The starting design is a 66-residue minibinder with three helices, and the predictions find no settled way for it to sit on its target, a DUF5667 domain-containing protein from Chloroflexota. All structures and effects on binding described here are computed, not measured.

Target sequence: MLRKRCAGPLLLVLLTVTGCQLTQSAFSRTVGNAGAVFSAASTTLSYAHEGKITSAYAQASFVNYQSELDGLDQQLPSQQGAPDKRTVQHLLDLYRPAIQAVIQPCLEESCHWQAQVAALNRASQAFLMAGG

Starting binder sequence: MSFNQKLYTLKQYSKLFNKTLKEKDKEYAKQSLSIIIDILKELFKDDRDEAIEELEKKYKKFLKSN

In silico complex, binder last:
Amino acid sequence: MLRKRCAGPLLLVLLTVTGCQLTQSAFSRTVGNAGAVFSAASTTLSYAHEGKITSAYAQASFVNYQSELDGLDQQLPSQQGAPDKRTVQHLLDLYRPAIQAVIQPCLEESCHWQAQVAALNRASQAFLMAGG
Amino acid sequence: MSFNQKLYTLKQYSKLFNKTLKEKDKEYAKQSLSIIIDILKELFKDDRDEAIEELEKKYKKFLKSN
Repeated sequence: MLRKRCAGPLLLVLLTVTGCQLTQSAFSRTVGNAGAVFSAASTTLSYAHEGKITSAYAQASFVNYQSELDGLDQQLPSQQGAPDKRTVQHLLDLYRPAIQAVIQPCLEESCHWQAQVAALNRASQAFLMAGG
Repeated sequence: MSFNQKLYTLKQYSKLFNKTLKEKDKEYAKQSLSIIIDILKELFKDDRDEAIEELEKKYKKFLKSN
């Protein structure tokens, strides 16, 4: 009977996944980081509506996520005319409103949080697909 | 949520947790840790205990220092 769990290899796989990001191209890192921001935002919104975190923490987190996206624009390669930079800027312009929507109150409706979660997940998926 | 999205989310919340520790924001550090533990339970249903134990030790050490 096997009683030994191979937790060591599982932890090594997790560390290897995070370490592989250090060898990625600048474009792949930027796209992956943007995807991570939108994934974290989607999870944050879901947890706030589930009562697992406070609305104050969620709002502070969304402000931080917006600041991180702004910083990614500044971290893009300084190569002028690079197709990768235009692609990332286009994706950011297209999906940044999904985070902005969850920071500011919805004036006309109850803020349909499931739709906002879905929009944030779509943004994350778009960045992950662009990276590879 | 896909496995890769969960890994990305975990990375982002680890970053937030470290930030809340540096800022000595005890309440936000607690909330960040709670999210990390929930994600770990989703990713590693059979082997999550060791990772959670390490994170809880880190948080307890932070509390003793503050």

## Design 1: Q5L

Binder Q5, in helix 1, becomes leucine. Without a settled starting pose, the glutamine has no contacts to assign. The change is predicted to improve binding greatly, and this becomes the working design. L5 lies against target A36, S39 and L128, where a nonpolar side chain probably gives the helix an anchor.

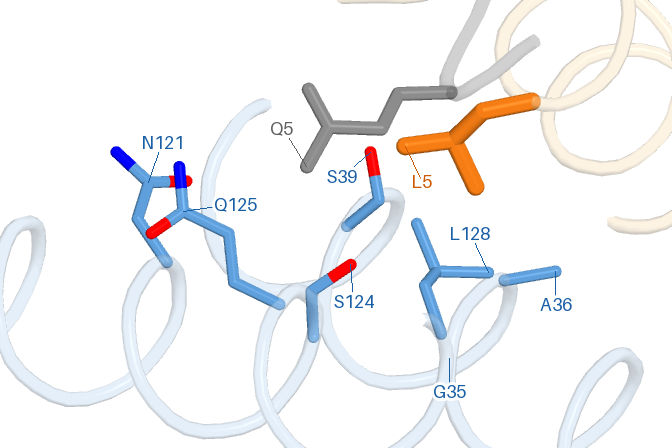
Q5L near target A36, S39 and L128, with the old side chain gray, the new one orange and target residues blue. Here and below, any dashes link polar atoms that lie close in one sampled model; some don't hold up in repeat predictions, and the text doesn't count them.

## Design 2: I35R, E50Y, A51I

Binder I35, in helix 2, nestles among target Y47, I53 and Y57, while E50 and A51 in helix 3 make no lasting contact. Predicted binding falls sharply, and the changes are dropped. No reliable pose remains. A charged arginine in that hydrophobic cluster is the likeliest cause, though it is not tested alone.

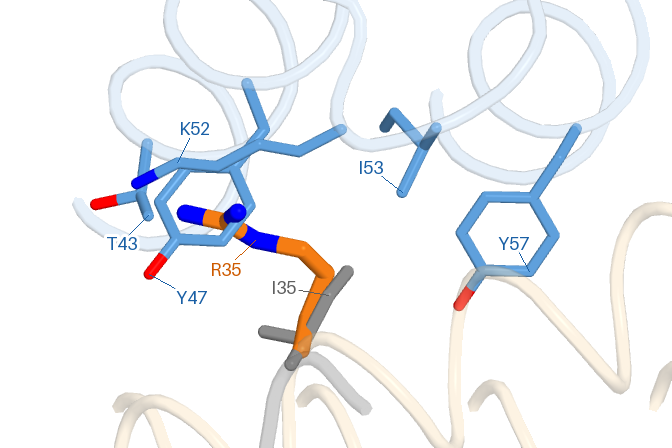
I35R laid onto the earlier pose, with target Y47, I53 and Y57.

## Design 3: Y13F

In helix 1, binder Y13 rests on target A40 and T43 and hydrogen-bonds to T44 and the A40 backbone. Removing its hydroxyl is predicted to improve binding, so F13 joins the working design. The ring keeps its packing without those hydrogen bonds, and a shift in pose brings binder L16 against target Y65. This site seems to value the ring more than the polar tip.

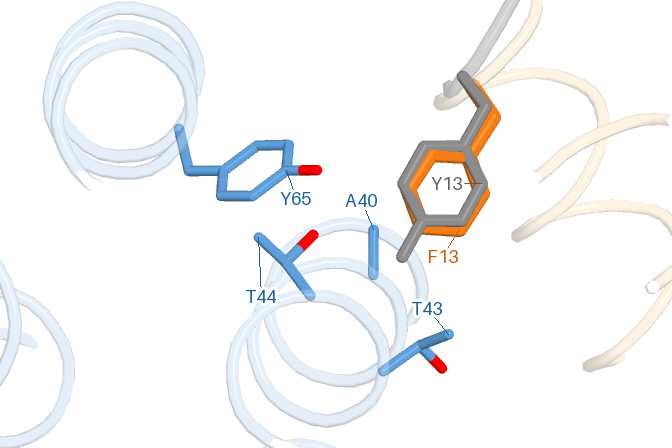
Y13F with target A40, T43, T44 and Y65.

## Design 4: Q12K, I39Y

Binder Q12, in helix 1, covers target A36, V37 and A40, whereas I39 in helix 2 has no regular partner. Together the changes are predicted to impair binding severely, and neither is kept. The binder no longer docks consistently, so no contacts show whether one change or the combination is responsible.

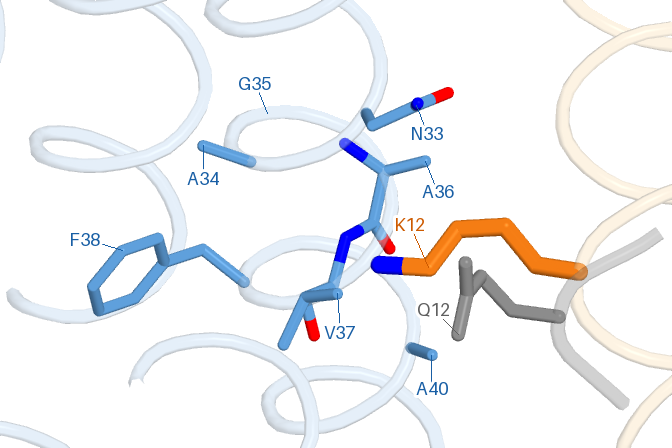
Q12K laid onto the earlier pose, with target N33, A36, V37 and A40.

## Design 5: S32A

Binder S32, in helix 2, both touches and hydrogen-bonds to target Y57. Alanine brings a large predicted loss of binding, and serine stays. Binder A32 only grazes the tyrosine, which suggests that the serine hydroxyl matters for holding helix 2 against it.

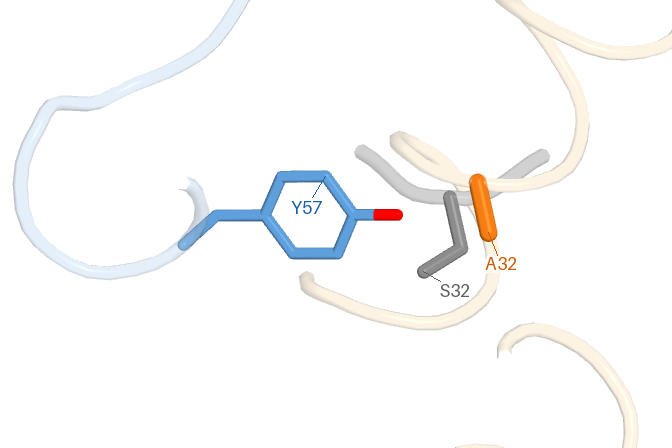
S32A beside target Y57.

## Design 6: L5E, N18K, D25N

Binder L5 currently contacts target S39 and L128. Neither N18 in binder helix 1 nor D25 in the following loop engages the target. This set is predicted to impair binding and is discarded. E5 retains only target L128, K18 and N25 find no partners, and the pose moves, putting binder L16 on target Y57. A charge on the mostly nonpolar patch plausibly explains the loss, although the other changes may contribute.

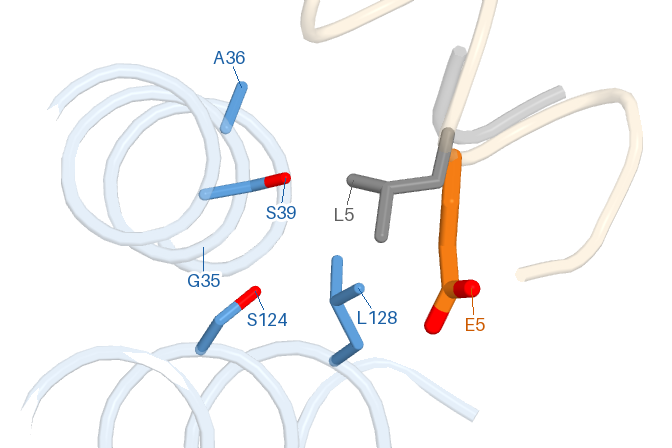
L5E with target A36, S39 and L128.

## Design 7: E42K

This change reverses the charge of binder E42, a helix 2 residue with no persistent target contact. Modelled binding is much weaker, and the working design keeps its glutamate. The variant has no dependable pose, and the contacts do not explain why.

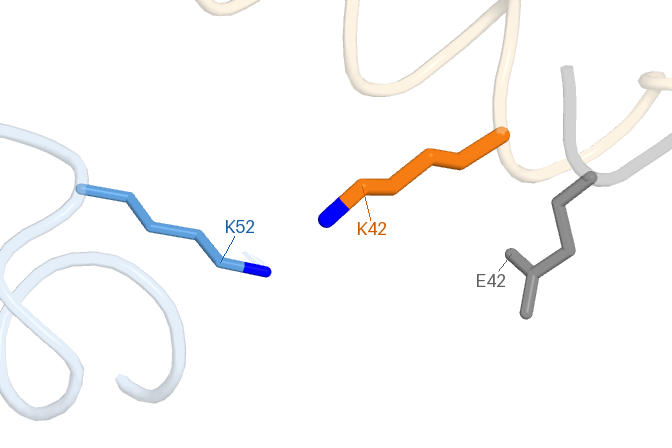
E42K laid onto the earlier pose, with target K52.

## Design 8: Q12K

Binder Q12, which lies over target A36, V37 and A40, now becomes lysine on its own. Predicted binding is essentially unchanged, so Q12 remains. K12 loses target A40 but keeps A36 and V37, adding a hydrogen bond to N33 and a salt bridge with E68. These gains may just offset the lost packing and the cost of taking a charge out of water. Q12K alone therefore does not account for design 4.

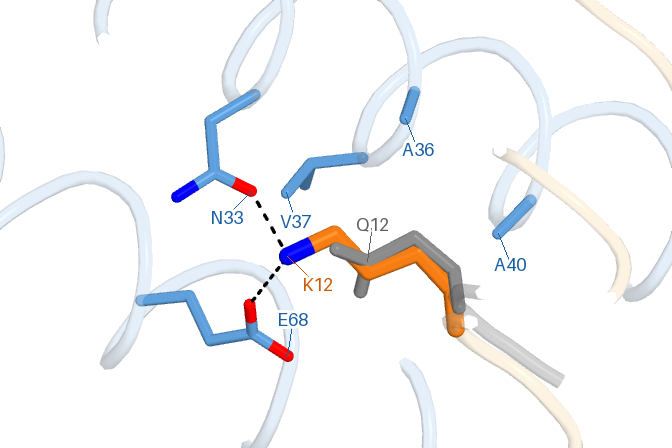
Q12K with target N33, A36, V37, A40 and E68.

## Design 9: K19E

Binder K19, late in helix 1, only brushes target N64. Glutamate here is predicted to impair binding heavily and is not adopted. No clear pose survives. Repulsion from target E68, one helical turn from N64, is conceivable, but so faint a contact does not explain the size of the loss.

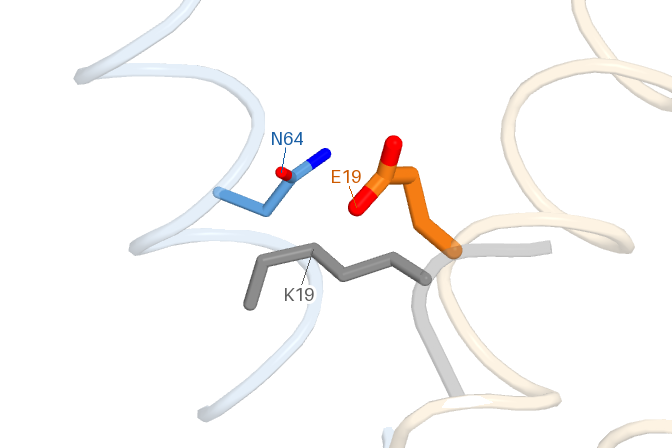
K19E laid onto the earlier pose, with target N64.

## Design 10: K30E, E42K

Two opposite charge reversals fall in binder helix 2, where neither K30 nor E42 has a steady target partner. The pair is predicted to improve binding, and both enter the working design. E30 stays out of contact, K42 sits near the like charge of target K52, and binder S14 gains packing and a backbone hydrogen bond with target L14.

Given design 7, K30E makes the difference when K42 is present. It may act by restoring the binder's net charge, since the contacts at these two positions offer no explanation.

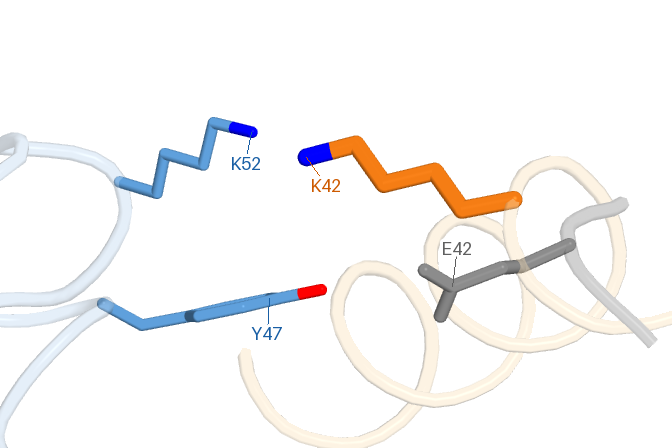
E42K with target Y47 and K52.

## Design 11: I39Y, D46E, Y59F

Binder I39 now skims target Y47, binder loop residue D46 skims target L10, and Y59 in binder helix 3 makes no stable contact. Binding is predicted to improve, and all three changes carry forward. Y39 settles on target T43, E46 just reaches target R5, and F59 remains unengaged, while binder Y28 leaves target A60. The larger ring's new packing may supply the gain, but I39Y is not isolated here, and it fares poorly alongside Q12K in design 4.

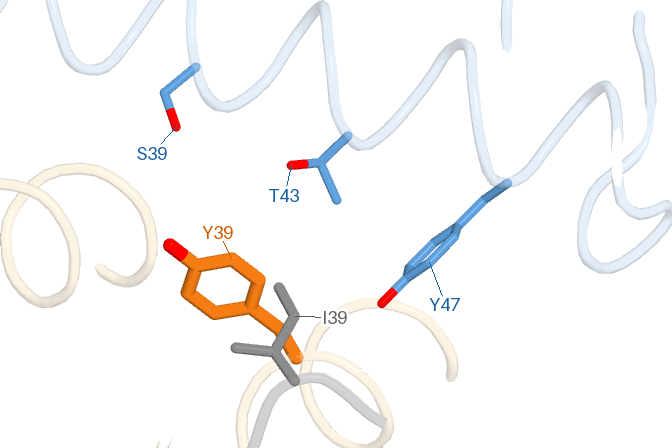
I39Y with target S39, T43 and Y47.

## Design 12: Y8I, F13L

Two aromatic residues of binder helix 1 become aliphatic. Y8 hydrogen-bonds to target Q24 and lies on G32, and F13 covers target A40 and T43. The result is a steep drop in predicted binding, so both rings stay. The variant finds no consistent placement. Broad rings may fill the space over glycine and alanine better than branched chains do, though the two effects cannot be separated.

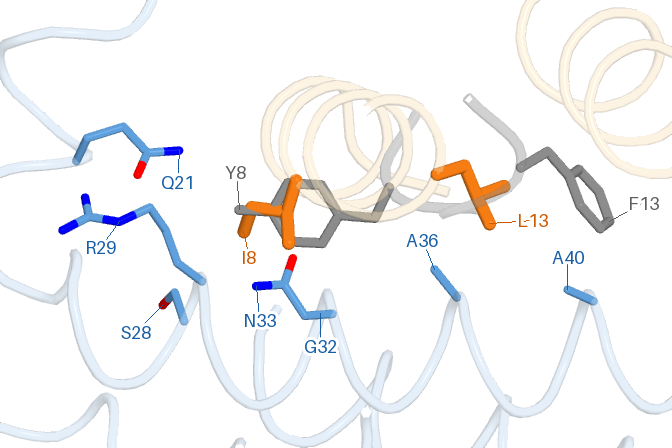
Y8I and F13L with target G32, A36 and A40.

## Design 13: L5Q, F13Y

Both positions return to their starting residues. Beforehand, binder L5 touches target A36, S39 and L128, and F13 touches target A40 and T43. The reversal is predicted to impair binding and is set aside. Q5 keeps target L128 and hydrogen-bonds to S124, Y13 adds a hydrogen bond to the target A40 backbone, and binder Y28 regains target A60. In line with designs 1 and 3, nonpolar packing appears to serve these sites better than extra hydrogen bonds.

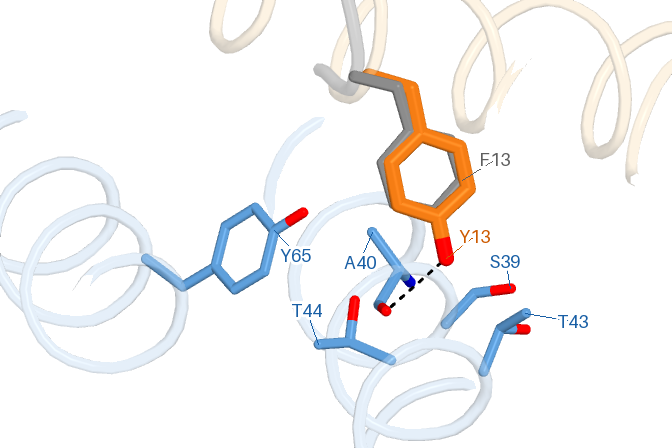
F13Y with target A40, T43 and T44.

## Design 14: Q31H, E50M

In helix 2, binder Q31 fits against target I53, T54 and Y57, hydrogen-bonding to both the backbone and side chain of T54. Binder E50 has no lasting contact. Computed binding suffers badly, and the working design stands. H31 keeps target I53 and Y57 but loses T54 altogether. As the pose shifts, binder S32 and F44 lose their packing against target Y57 and L10, respectively. Histidine probably cannot reproduce the hydrogen-bond geometry of the flexible amide, although E50M is not ruled out.

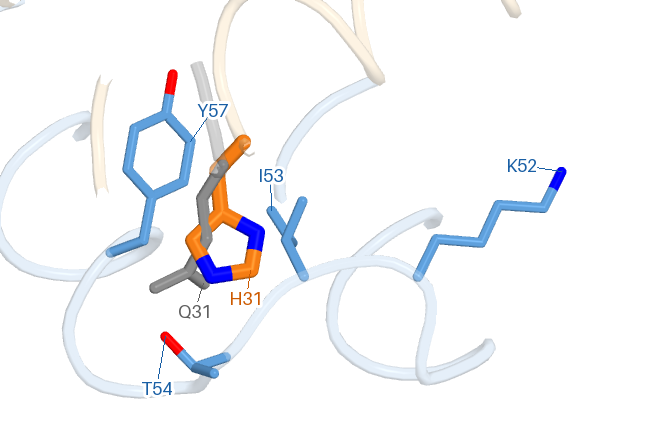
Q31H with target I53, T54 and Y57.

## Design 15: F3L, L5Y

Early in helix 1, binder F3 has no regular partner, while L5 occupies the patch of target A36, S39 and L128. These changes are predicted to impair binding, and neither is retained. L3 also makes no steady contact. Y5 trades target A36 for G35, keeps S39 and L128, and hydrogen-bonds to S124. Tyrosine may fit the patch less snugly than leucine, though F3L could play a part.

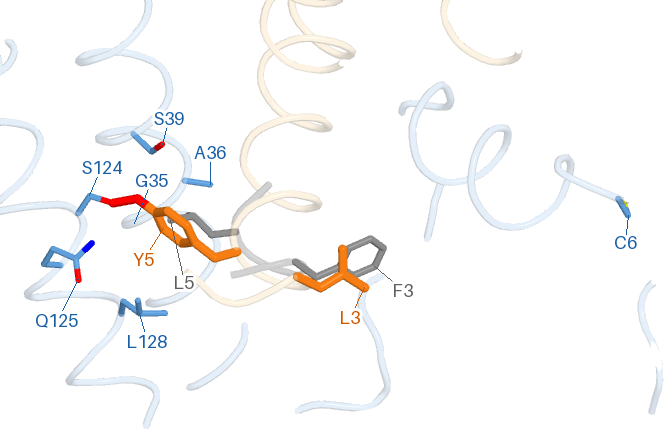
L5Y and F3L with target G35, S39, S124 and L128.

## Design 16: F13V

Valine replaces the binder F13 ring that spans target A40 and T43. Predicted binding is far poorer, so phenylalanine stays. The complex loses its defined arrangement, probably because valine is too short to cover this surface and is less suited to a helix. A need for the ring would also fit design 12.

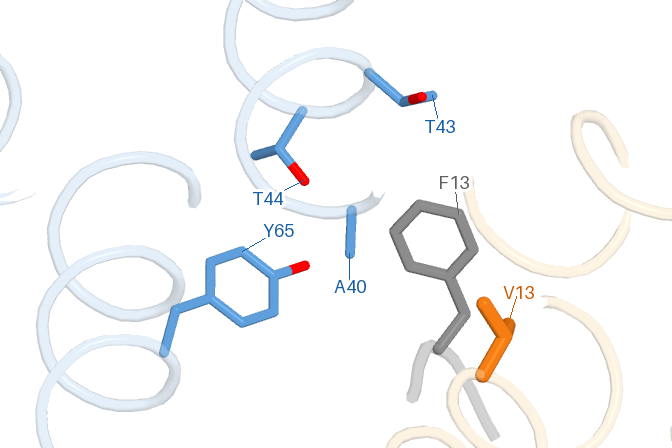
F13V laid onto the earlier pose, with target A40 and T43.

## Design 17: L5Y, T9K, F59I

Binder L5 contacts target A36, S39 and L128. One turn along, binder T9 hydrogen-bonds to target S39 and sits against S39 and A40, while binder F59 has no steady partner. The combination is predicted to impair binding greatly and is rejected. No reliable pose emerges. Since L5Y still allows docking in design 15, a long, charged lysine crowding position 9 is the main suspect, but F59I could also disturb the fold.

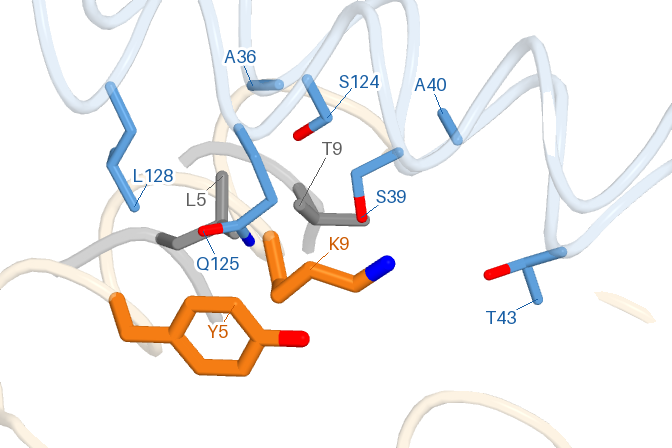
T9K and L5Y laid onto the earlier pose, with target A36, S39, A40 and L128.

## The final design and what the target wants

Design 11 is the best overall, with far better predicted binding than the start and a confidently modelled interface. It carries Q5L, Y13F, K30E, I39Y, E42K, D46E and Y59F.

Final binder sequence: MSFNLKLYTLKQFSKLFNKTLKEKDKEYAEQSLSIIIDYLKKLFKEDRDEAIEELEKKFKKFLKSN

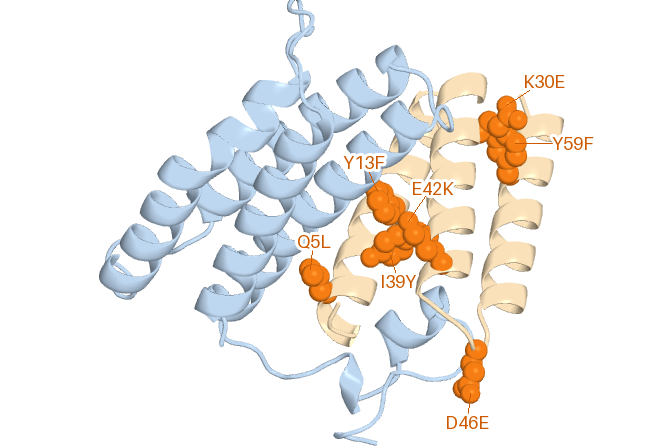
The whole final complex, with the target pale blue, the binder pale orange and side chains that differ from the start as orange spheres.

On binder helix 1, the predictions favor nonpolar cover for the small residues of the target helix running from G32 to T43. That means leucine at binder position 5, reaching target A36, S39 and L128, and phenylalanine at 13, over target A40 and T43. Tyrosine at 8 and a compact hydrogen-bonding threonine at 9 also look important, though that evidence comes from combined changes. Position 12 accepts glutamine or lysine when changed alone.

On helix 2, they favor hydrophobic I35 against target Y47, I53 and Y57, supported by precise polar contacts from binder Q31 to target T54 and from binder S32 to target Y57. The final model also has salt bridges from binder K15 to target E68 and from binder D38 to target K52, neither of them tested.

The predictions argue against polar or bulky residues at 5, smaller ones at 13, long charged ones at 9 or 35, and loss of the hydrogen bonds at 31 and 32. Charge reversals at the edge of the interface also need care: lysine is favored over glutamate at 19, and lysine at 42 is favored only together with glutamate at 30.